The target was a DUF3718 domain-containing protein from Sphingomonadales.

Target sequence: MNQLIVASLALILTAGSAAAHPQAAKACDLTVNFGSYAMGIDRPTFTKVEQLLARDRGVARSDQQRWGREGEVTICVDTKRRADTTRLYSRIRALFPRKPRGPLTVETASGAKFQSPRSLPHG

Starting antibody Fv: VH: EVQLVQSGAEVKKPGSSVKVSCKASGGIFLDYVFSWVRQAPGQGLEWMGVIAHKYGVANYAQKFQGRVTITADESTSTAYMELSSLRSEDTAVYYCARRSKSDGSHVLEYWGQGTLVTVSS VL: NFMLTQPHSVSESPGKTVTISCTRSSGSIDRSYVQWYQQRPGSAPTTVIYENNKRPSGVPDRFSGSIDSSSNSASLTISGLKTEDEADYYCQSFDLQTNHLVFGGGTKLTVL

In silico complex, binder last:
């Protein structure tokens, strides 16, 4: 589990002396990813997720990082307790439409993952 | 070579609907992202909406939401725009345009020749 | 949502340089690429600049595009102006909040 988290969450190895230990990167407890079908992200769903995260008392930190040119963004969430991660995962998953306007993913550090759509309608 | 050939001019009565076609040749039709843009006489370009057929999604400008439907038919390599409840201010040249496959630019790289729709009583 | 404001018309003599501005009303001009289209009377638009400052194949290098973050604007510059450059010019960008394309109002270039 830690190796998957380390690979997914960019565990940082410090380049110290031979005795130096790698410095681990902070893992996101929950990651929500908003992609694009060349038409921008699913803005309505993004807004709903932002509002959910802003109101939920189990959120310790929420950071957004843009990575594309069409508004693609990843939300990194740290929760106060492990139970908050599981609960938030379920709440966010429930916001995902079956036919989103751009691909959506929610994933926990423990490996739970859900994406919408589950398959493309053409091709 | 990519070409977009549109259906011919139409004269319509107020309250009716029009469906303009845009036949694409060259390239892979499923990869095309089609926009529809109109231009009233003496006026500027106005974006109406877009379809990404490969993903089964369309997006419309708010002004046209509820009146416009944009579709595509891969078997005939044709995109369509249908505008309902026509009024005289819908008189315009209607263009289809295809964006490049490349990400992020939203450039309308190829344009059809335009279709004049005249709405008169 | 934002607007792109262009001058209604500009004019200049052959051989000279003209600049057409495109000012974004809200949010940064830097957030999305700006395209420029040329439209001659009776014709469909054609691309003369894409991705802020790139020229499609076949567009002369006397056409150039730029972004000015301080004025929140894009510019199309045409040097060595020729009579065939007389046309309407439109800027276009993408609104990340609505996922809509946004066109400027257009600029009529007259070459005197």
């Amino acid at each position: 589990m830690n190796q998957l988290i380390v690979a997914s969450l960019a565990l940082i190895l410090t380049a110290g002396s031979a005795a130096a230990h790698p410095q681990a990167a902070k893992a996101c407890d929950l990651t929500v990813n908003f992609g694009s079908y060349a038409m921008g992200i699913d803005r309505p769903t993004f807004t709903k997720v932002e509002q959910l995260l802003a109101r939920d008392r189990g959120v310790a930190r929420s950071d957004q990082q843009r990575w594309g040119r069409e508004g693609e963004v990843t939300i990194c969430v740290d929760t106060k307790r492990r139970a908050d991660t599981t609960r938030l995962y379920s709440r966010i998953r429930a916001l995902f439409p079956r036919k989103p306007r751009g691909p959506l993913t929610v994933e926990t550090a423990s490996g739970a993952k859900f994406q919408s759509p589950r398959s493309l309608p053409h091709g | 070579e990519v070409q977009l050939v549109q259906s011919g001019a139409e004269v319509k009565k107020p309250g009716s609907s029009v469906k303009v076609s845009c036949k694409a040749s060259g390239g892979i039709f499923l990869d095309y992202v089609f926009s529809w843009v109109r231009q009233a006489p003496g006026q500027g370009l106005e974006w109406m909406g877009v379809i990404a057929h490969k993903y089964g999604v369309a997006n419309y400008a708010q002004k046209f939401q509820g009146r416009v439907t944009i579709t595509a038919d891969e078997s005939t390599s044709t995109a369509y725009m249908e505008l309902s409840s026509l009024r005289s201010e819908d008189t315009a040249v209607y263009y289809c345009a295809r964006r490049s496959k490349s990400d992020g630019s939203h450039v309308l790289e190829y344009w059809g020749q335009g279709t004049l729709v005249t709405v008169s009583s | 949502n934002f607007m792109l404001t262009q001058p209604h018309s500009v004019s200049e003599s052959p051989g000279k340089t003209v600049t057409i501005s495109c000012t974004r009303s809200s949010g940064s001009i830097d957030r999305s690429y700006v395209q420029w289209y040329q439209q001659r009377p009776g014709s469909a638009p054609t691309t003369v600049i894409y991705e802020n400052n790139k020229r499609p194949s076949g567009v002369p290098d006397r056409f150039s595009g730029s972004i000015d973050s301080s004025s929140n604007s894009a510019s199309l510059t045409i040097s060595g102006l020729k009579t065939e450059d007389e046309a309407d010019y439109y800027c276009q960008s993408f609104d990340l909040q609505t996922n809509h394309l946004v066109f400027g109002g257009g600029t009529k270039l007259t070459v005197l």

All structures and effects on binding here were a prediction model's estimates, not measurements.

The first mutant combined V to Y at VH position 33 with N to I at VL position 99 (each chain numbered sequentially). For this binder, the pair greatly hindered predicted binding. VH V33 had grazed target A38 and M39, while VL N99 lay against target M39 and G40 and hydrogen-bonded to the I41 backbone. The mutant could not be placed reliably, so crowding by tyrosine and loss of the amide's bond were only possible causes. The start remained the incumbent.

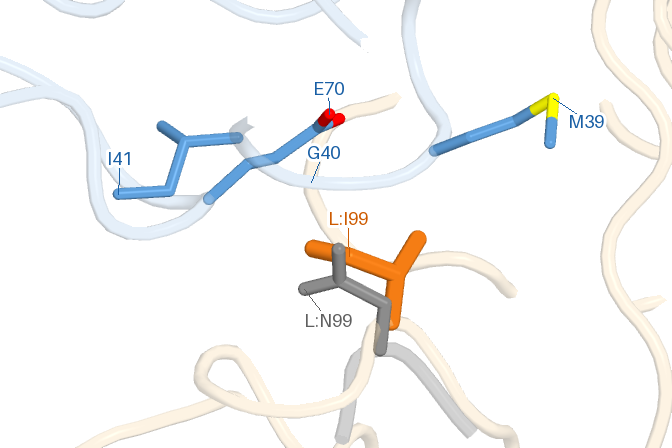
N to I at VL position 99, overlaid on the earlier pose, with the old side chain gray, the new one orange and target M39, G40, I41 and E70 blue. In every panel, a dashed line is a polar contact in that particular model; some don't hold up in repeat predictions, and the text doesn't count them.

With H to T at VH position 53, modelled binding was essentially unaffected. The histidine in CDR-H2 had rested on target H122, whereas the shorter threonine found no lasting partner, suggesting that this contact contributed little.

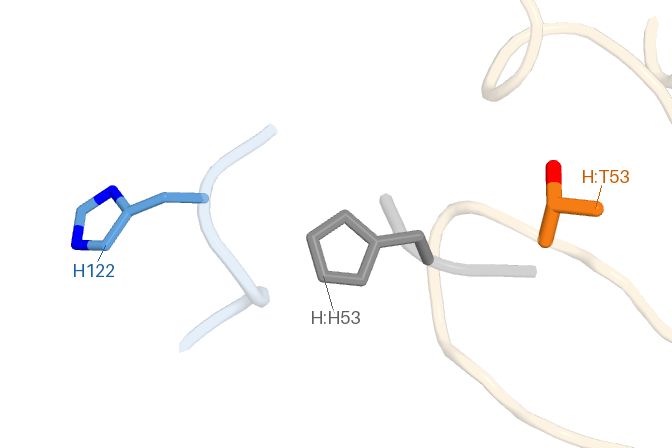
H to T at VH position 53, with target H122.

The mutant with L to N at VH position 30 was predicted to be about as able to bind as the incumbent. Leucine in CDR-H1 had brushed target H122 and G123, and asparagine still brushed H122. Polarity probably mattered little at so peripheral a position.

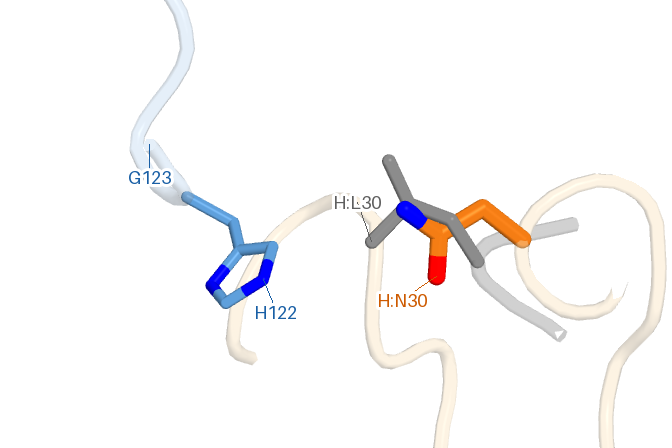
L to N at VH position 30, with target H122 and G123.

For A to Y at VH position 58 with L to I at VL position 96, the takeaway was that predicted binding improved. VH A58 had only skimmed target M39; the tyrosine's backbone hydrogen-bonded to target R101, which VH V57 now also met. VL I96 kept leucine's backbone bond to target R43 and its contact with E70, and added G71. Either edit could have improved the fit, and both entered the incumbent.

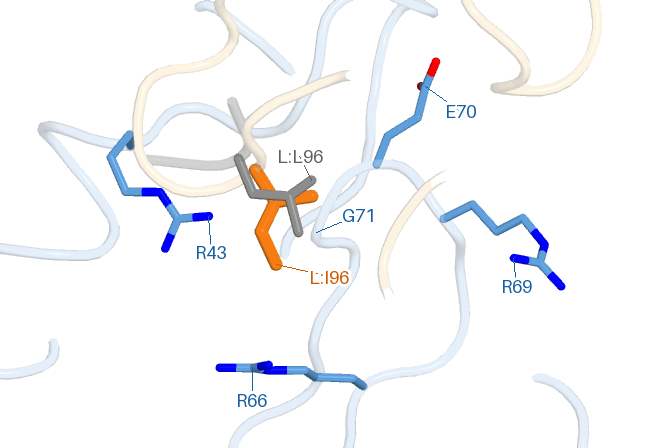
L to I at VL position 96, with target R43, E70 and G71.

Given K to I at VH position 101, the model expected improved binding. Lysine in CDR-H3 had scarcely reached target A38, but isoleucine settled against it, plausibly a better match for a nonpolar methyl group. VH Y55 shifted from target L120 to R118, while VH V57 and R99 lost their packing against target R101 and A38, respectively. The edit was carried forward.

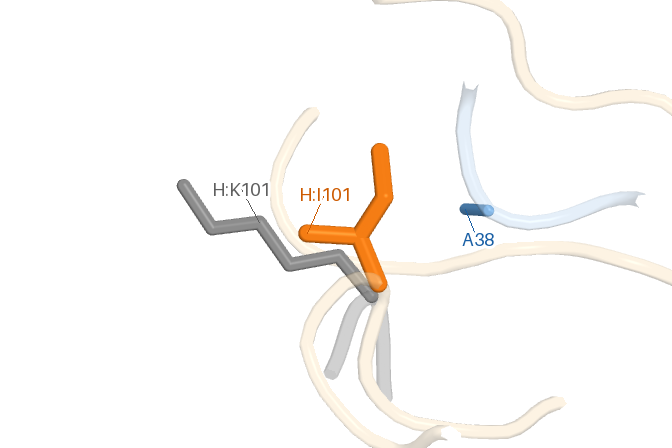
K to I at VH position 101, with target A38.

R to D at VL position 31, when placed in the incumbent, left computed binding about where it was. Arginine had sat near the likewise positive target R66; aspartate removed that pairing and bonded to R66 through its own backbone. Salt bridges appeared from VH R99 to target E70 and from VL E51 to target R69, but VH Y55 left target R118 and VL I96 left target E70. Gains and losses may have cancelled, and the edit was not kept.

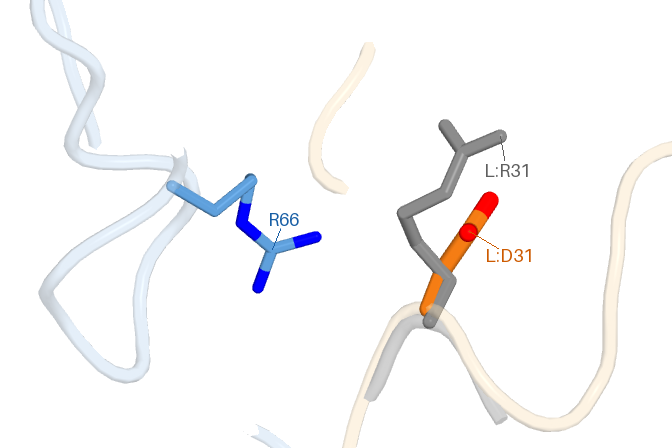
R to D at VL position 31, with target R66 and the old binder overlaid on the new pose.

For this binder, H to P at VH position 53 with I to G at VL position 96 severely hindered predicted binding. Proline lost the histidine's contact, by then with target P121. Glycine retained the backbone bond to target R43 but had no side chain to cover E70 and G71. VH Y55 and V57 also parted from target R118 and Y37, respectively. Lost packing or altered shape in either loop could have been responsible.

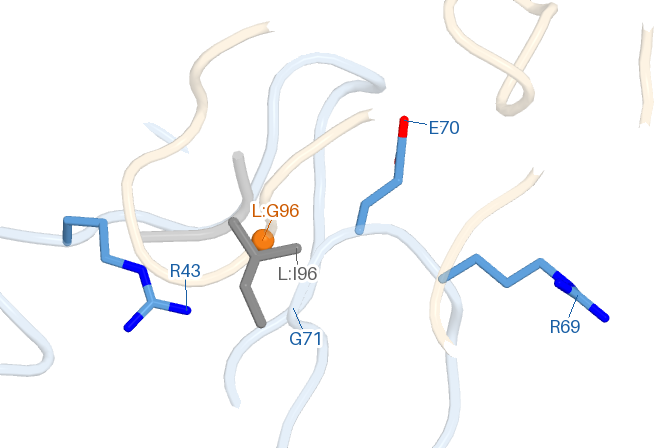
I to G at VL position 96, with target R43, E70 and G71.

As for Y to I at VH position 55 with F to L at VL position 94, modelled binding suffered badly. VH Y55 had leaned on target Y37 and R118, and VL F94 on target M39, G40 and E70. Smaller aliphatic groups may have failed to replace these broad rings, although no dependable pose emerged to show it.

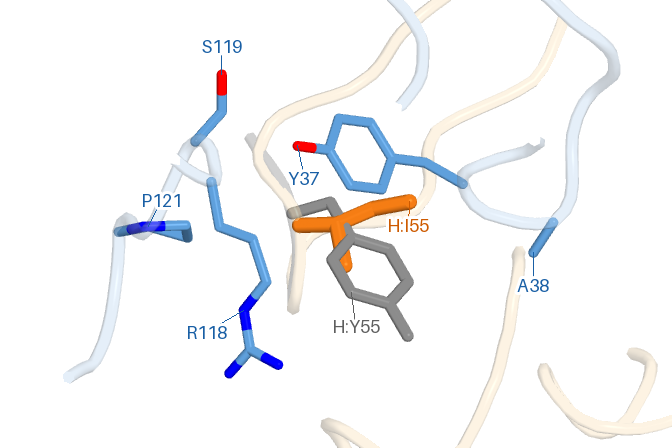
Y to I at VH position 55, overlaid on the earlier pose, with target Y37 and R118.

The mutant with G to S at VH position 104 and Y to P at VL position 33 was predicted to be better able to bind. Where glycine had only glanced off target R69 and E70, serine hydrogen-bonded to R69 and pressed against E70. Proline preserved tyrosine's contact with target R69, which gained a salt bridge to VL E51. A small hydroxyl group seemed suited to this charged loop, though neither edit was tested alone. Both joined the incumbent.

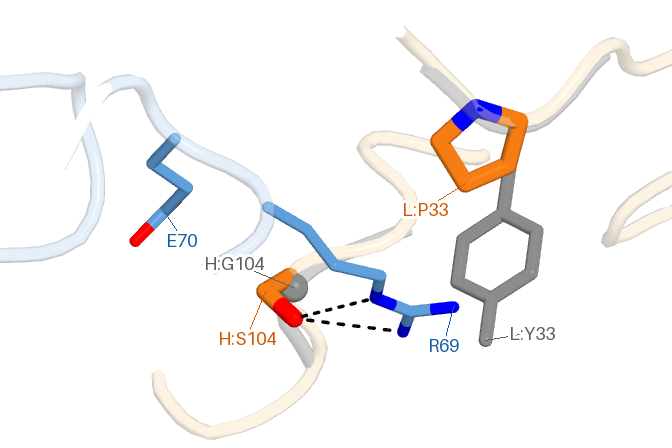
G to S at VH position 104 and Y to P at VL position 33, with target R69 and E70.

For H to P at VH position 53 with I to F at VL position 96, the upshot was that predicted binding deteriorated. Histidine had by now both met target P121 and hydrogen-bonded to H122, whereas proline merely grazed P121. Phenylalanine kept isoleucine's contacts and added target R66. The visible losses pointed to proline, but the ring's bulk could not be excluded.

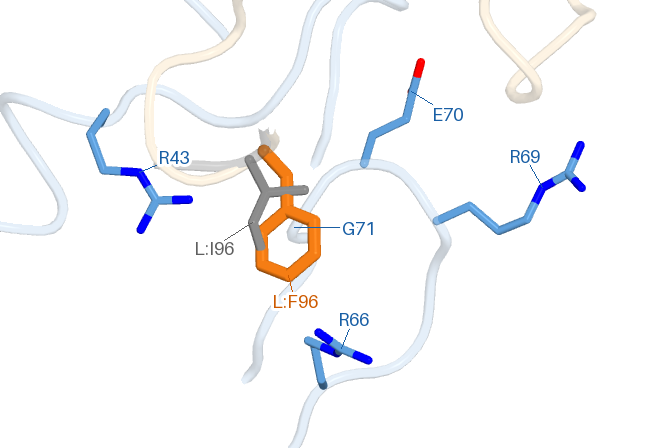
I to F at VL position 96, with target R43, R66, E70 and G71.

Given I to K at VH position 101 and H to F at VH position 106, the model expected sharply diminished binding. Restoring lysine gave up the contact with target A38. Phenylalanine lay against target R69 and E70 but could not reproduce histidine's hydrogen bond to E70. VH S104 also lost its hold on both residues, and VH H53 left target P121. Lysine had already fared worse than isoleucine, and the disrupted polar network probably added to the cost.

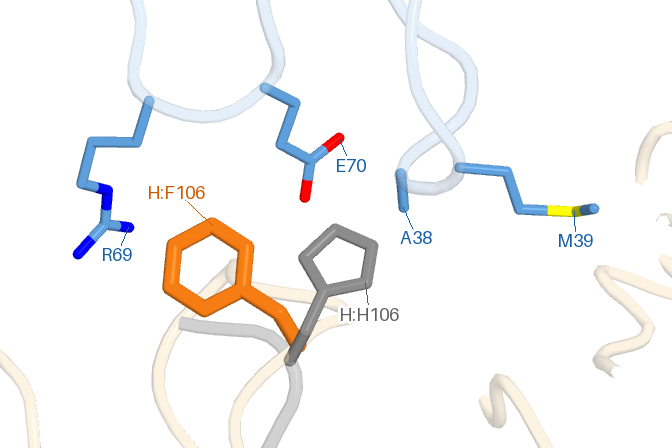
H to F at VH position 106, with target R69 and E70.

Y to F at VH position 58 and F to L at VL position 94, when placed in the incumbent, shifted computed binding unfavorably. VH Y58 had by then only skimmed target M39, and phenylalanine skimmed M39 and R101. VL L94 held target E70 but lost G40, and VH H53 slipped off target P121. Both mutants carrying this leucine fared poorly, hinting that the ring mattered, though each included another edit.

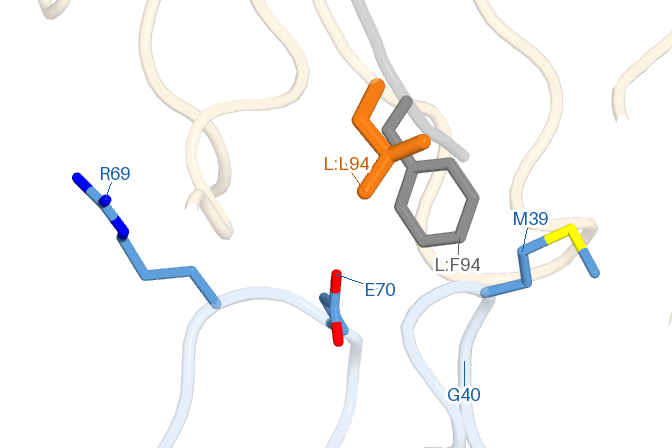
F to L at VL position 94, with target M39, G40 and E70.

For this binder, N to Y at VH position 59 was roughly neutral for predicted binding. Asparagine had hardly met target M39, while tyrosine nestled against M39 and R101. VL N99 gained a hydrogen bond to the target M39 backbone, but VH A52 lost contact with that residue. The ring perhaps redistributed packing without improving it, and the incumbent stood.

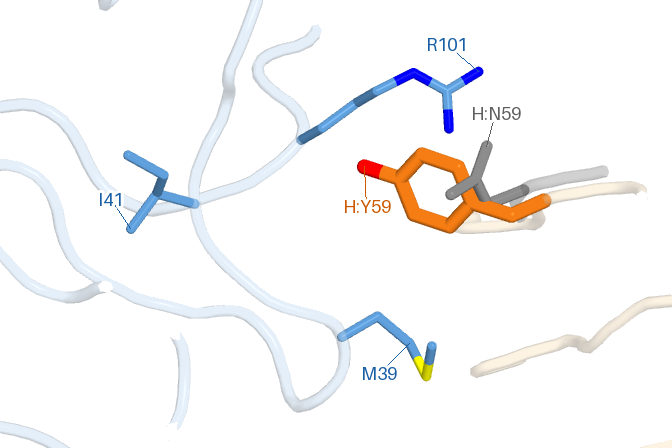
N to Y at VH position 59, with target M39, I41 and R101.

With K to Y at VH position 54 and S to W at VH position 104, modelled binding suffered heavily. Lysine had lightly touched target R118, L120 and P121, and tyrosine brushed only the latter two. Tryptophan contacted target R69 and E70 but lacked serine's hydrogen bond. VH H53, VH I101 and VL P33 lost target P121, A38 and R69, respectively, suggesting that added bulk, perhaps the indole, displaced other parts of the interface.

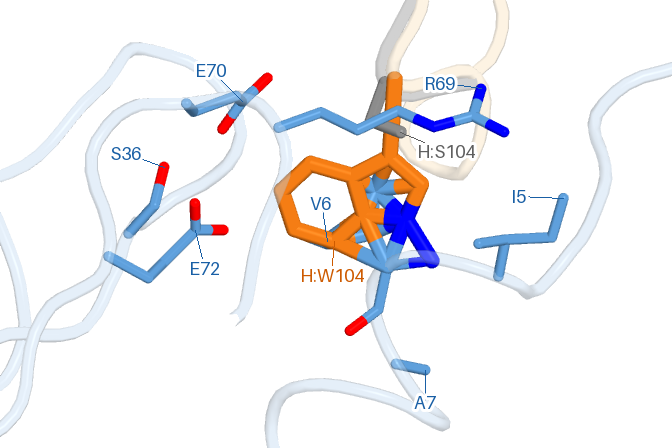
S to W at VH position 104, with target R69 and E70 and the old binder overlaid on the new pose.

The mutant with R to Y at VH position 99 was predicted to be less able to bind. Both residues hydrogen-bonded to the target A38 backbone. Although VL N99 gained a bond to the target M39 backbone, VH I101 came away from target A38 and VH H53 from target P121. The rigid ring may have disturbed packing, and arginine's charge may have better suited nearby target E70.

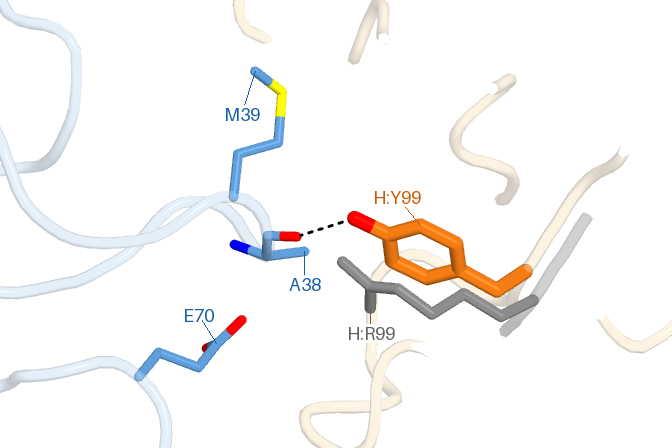
R to Y at VH position 99, with target A38, M39 and E70.

The best design overall carried VH Y58, I101 and S104 with VL P33 and I96. It was predicted to bind far better than the start, with a confidently modelled interface.

Final sequence: VH: EVQLVQSGAEVKKPGSSVKVSCKASGGIFLDYVFSWVRQAPGQGLEWMGVIAHKYGVYNYAQKFQGRVTITADESTSTAYMELSSLRSEDTAVYYCARRSISDSSHVLEYWGQGTLVTVSS VL: NFMLTQPHSVSESPGKTVTISCTRSSGSIDRSPVQWYQQRPGSAPTTVIYENNKRPSGVPDRFSGSIDSSSNSASLTISGLKTEDEADYYCQSFDIQTNHLVFGGGTKLTVL

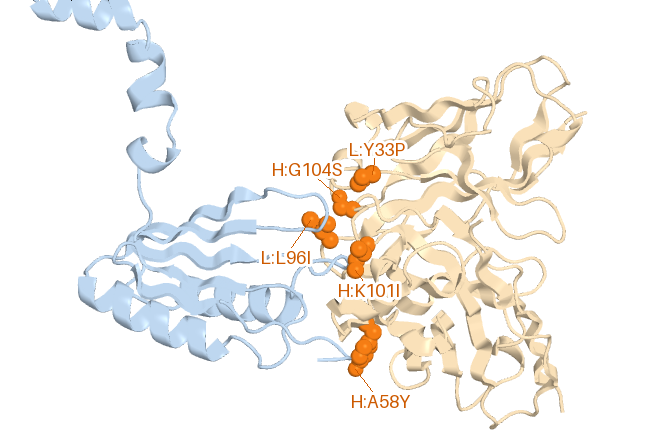
The final complex, with the target pale blue, the binder pale orange and side chains differing from the start as orange spheres.

Along target Y37 to I41, the predictions favored mostly nonpolar packing: VH I101 on target A38, VH V50, A52 and V57 around target M39, and aromatic VH Y55 and VL F94 on target Y37 and G40. VH R99 and VL N99 supplied hydrogen bonds to that stretch's backbone. At target R69 to G71, they favored polar partners in VH S104, VH H106 and acidic VL E51, supported by packing from VL P33 and branched VL I96.

Neither reversing the charge at VL 31 nor adding a ring at VH 59 brought a predicted gain, and tyrosine at VH 99 was disfavored. On the less certain evidence of paired edits, the predictions also argued against bulk at VH 33 or 104, proline at VH 53, smaller side chains at VH 55, VL 94 or VL 96, and nonpolar replacements at VH 106 or VL 99.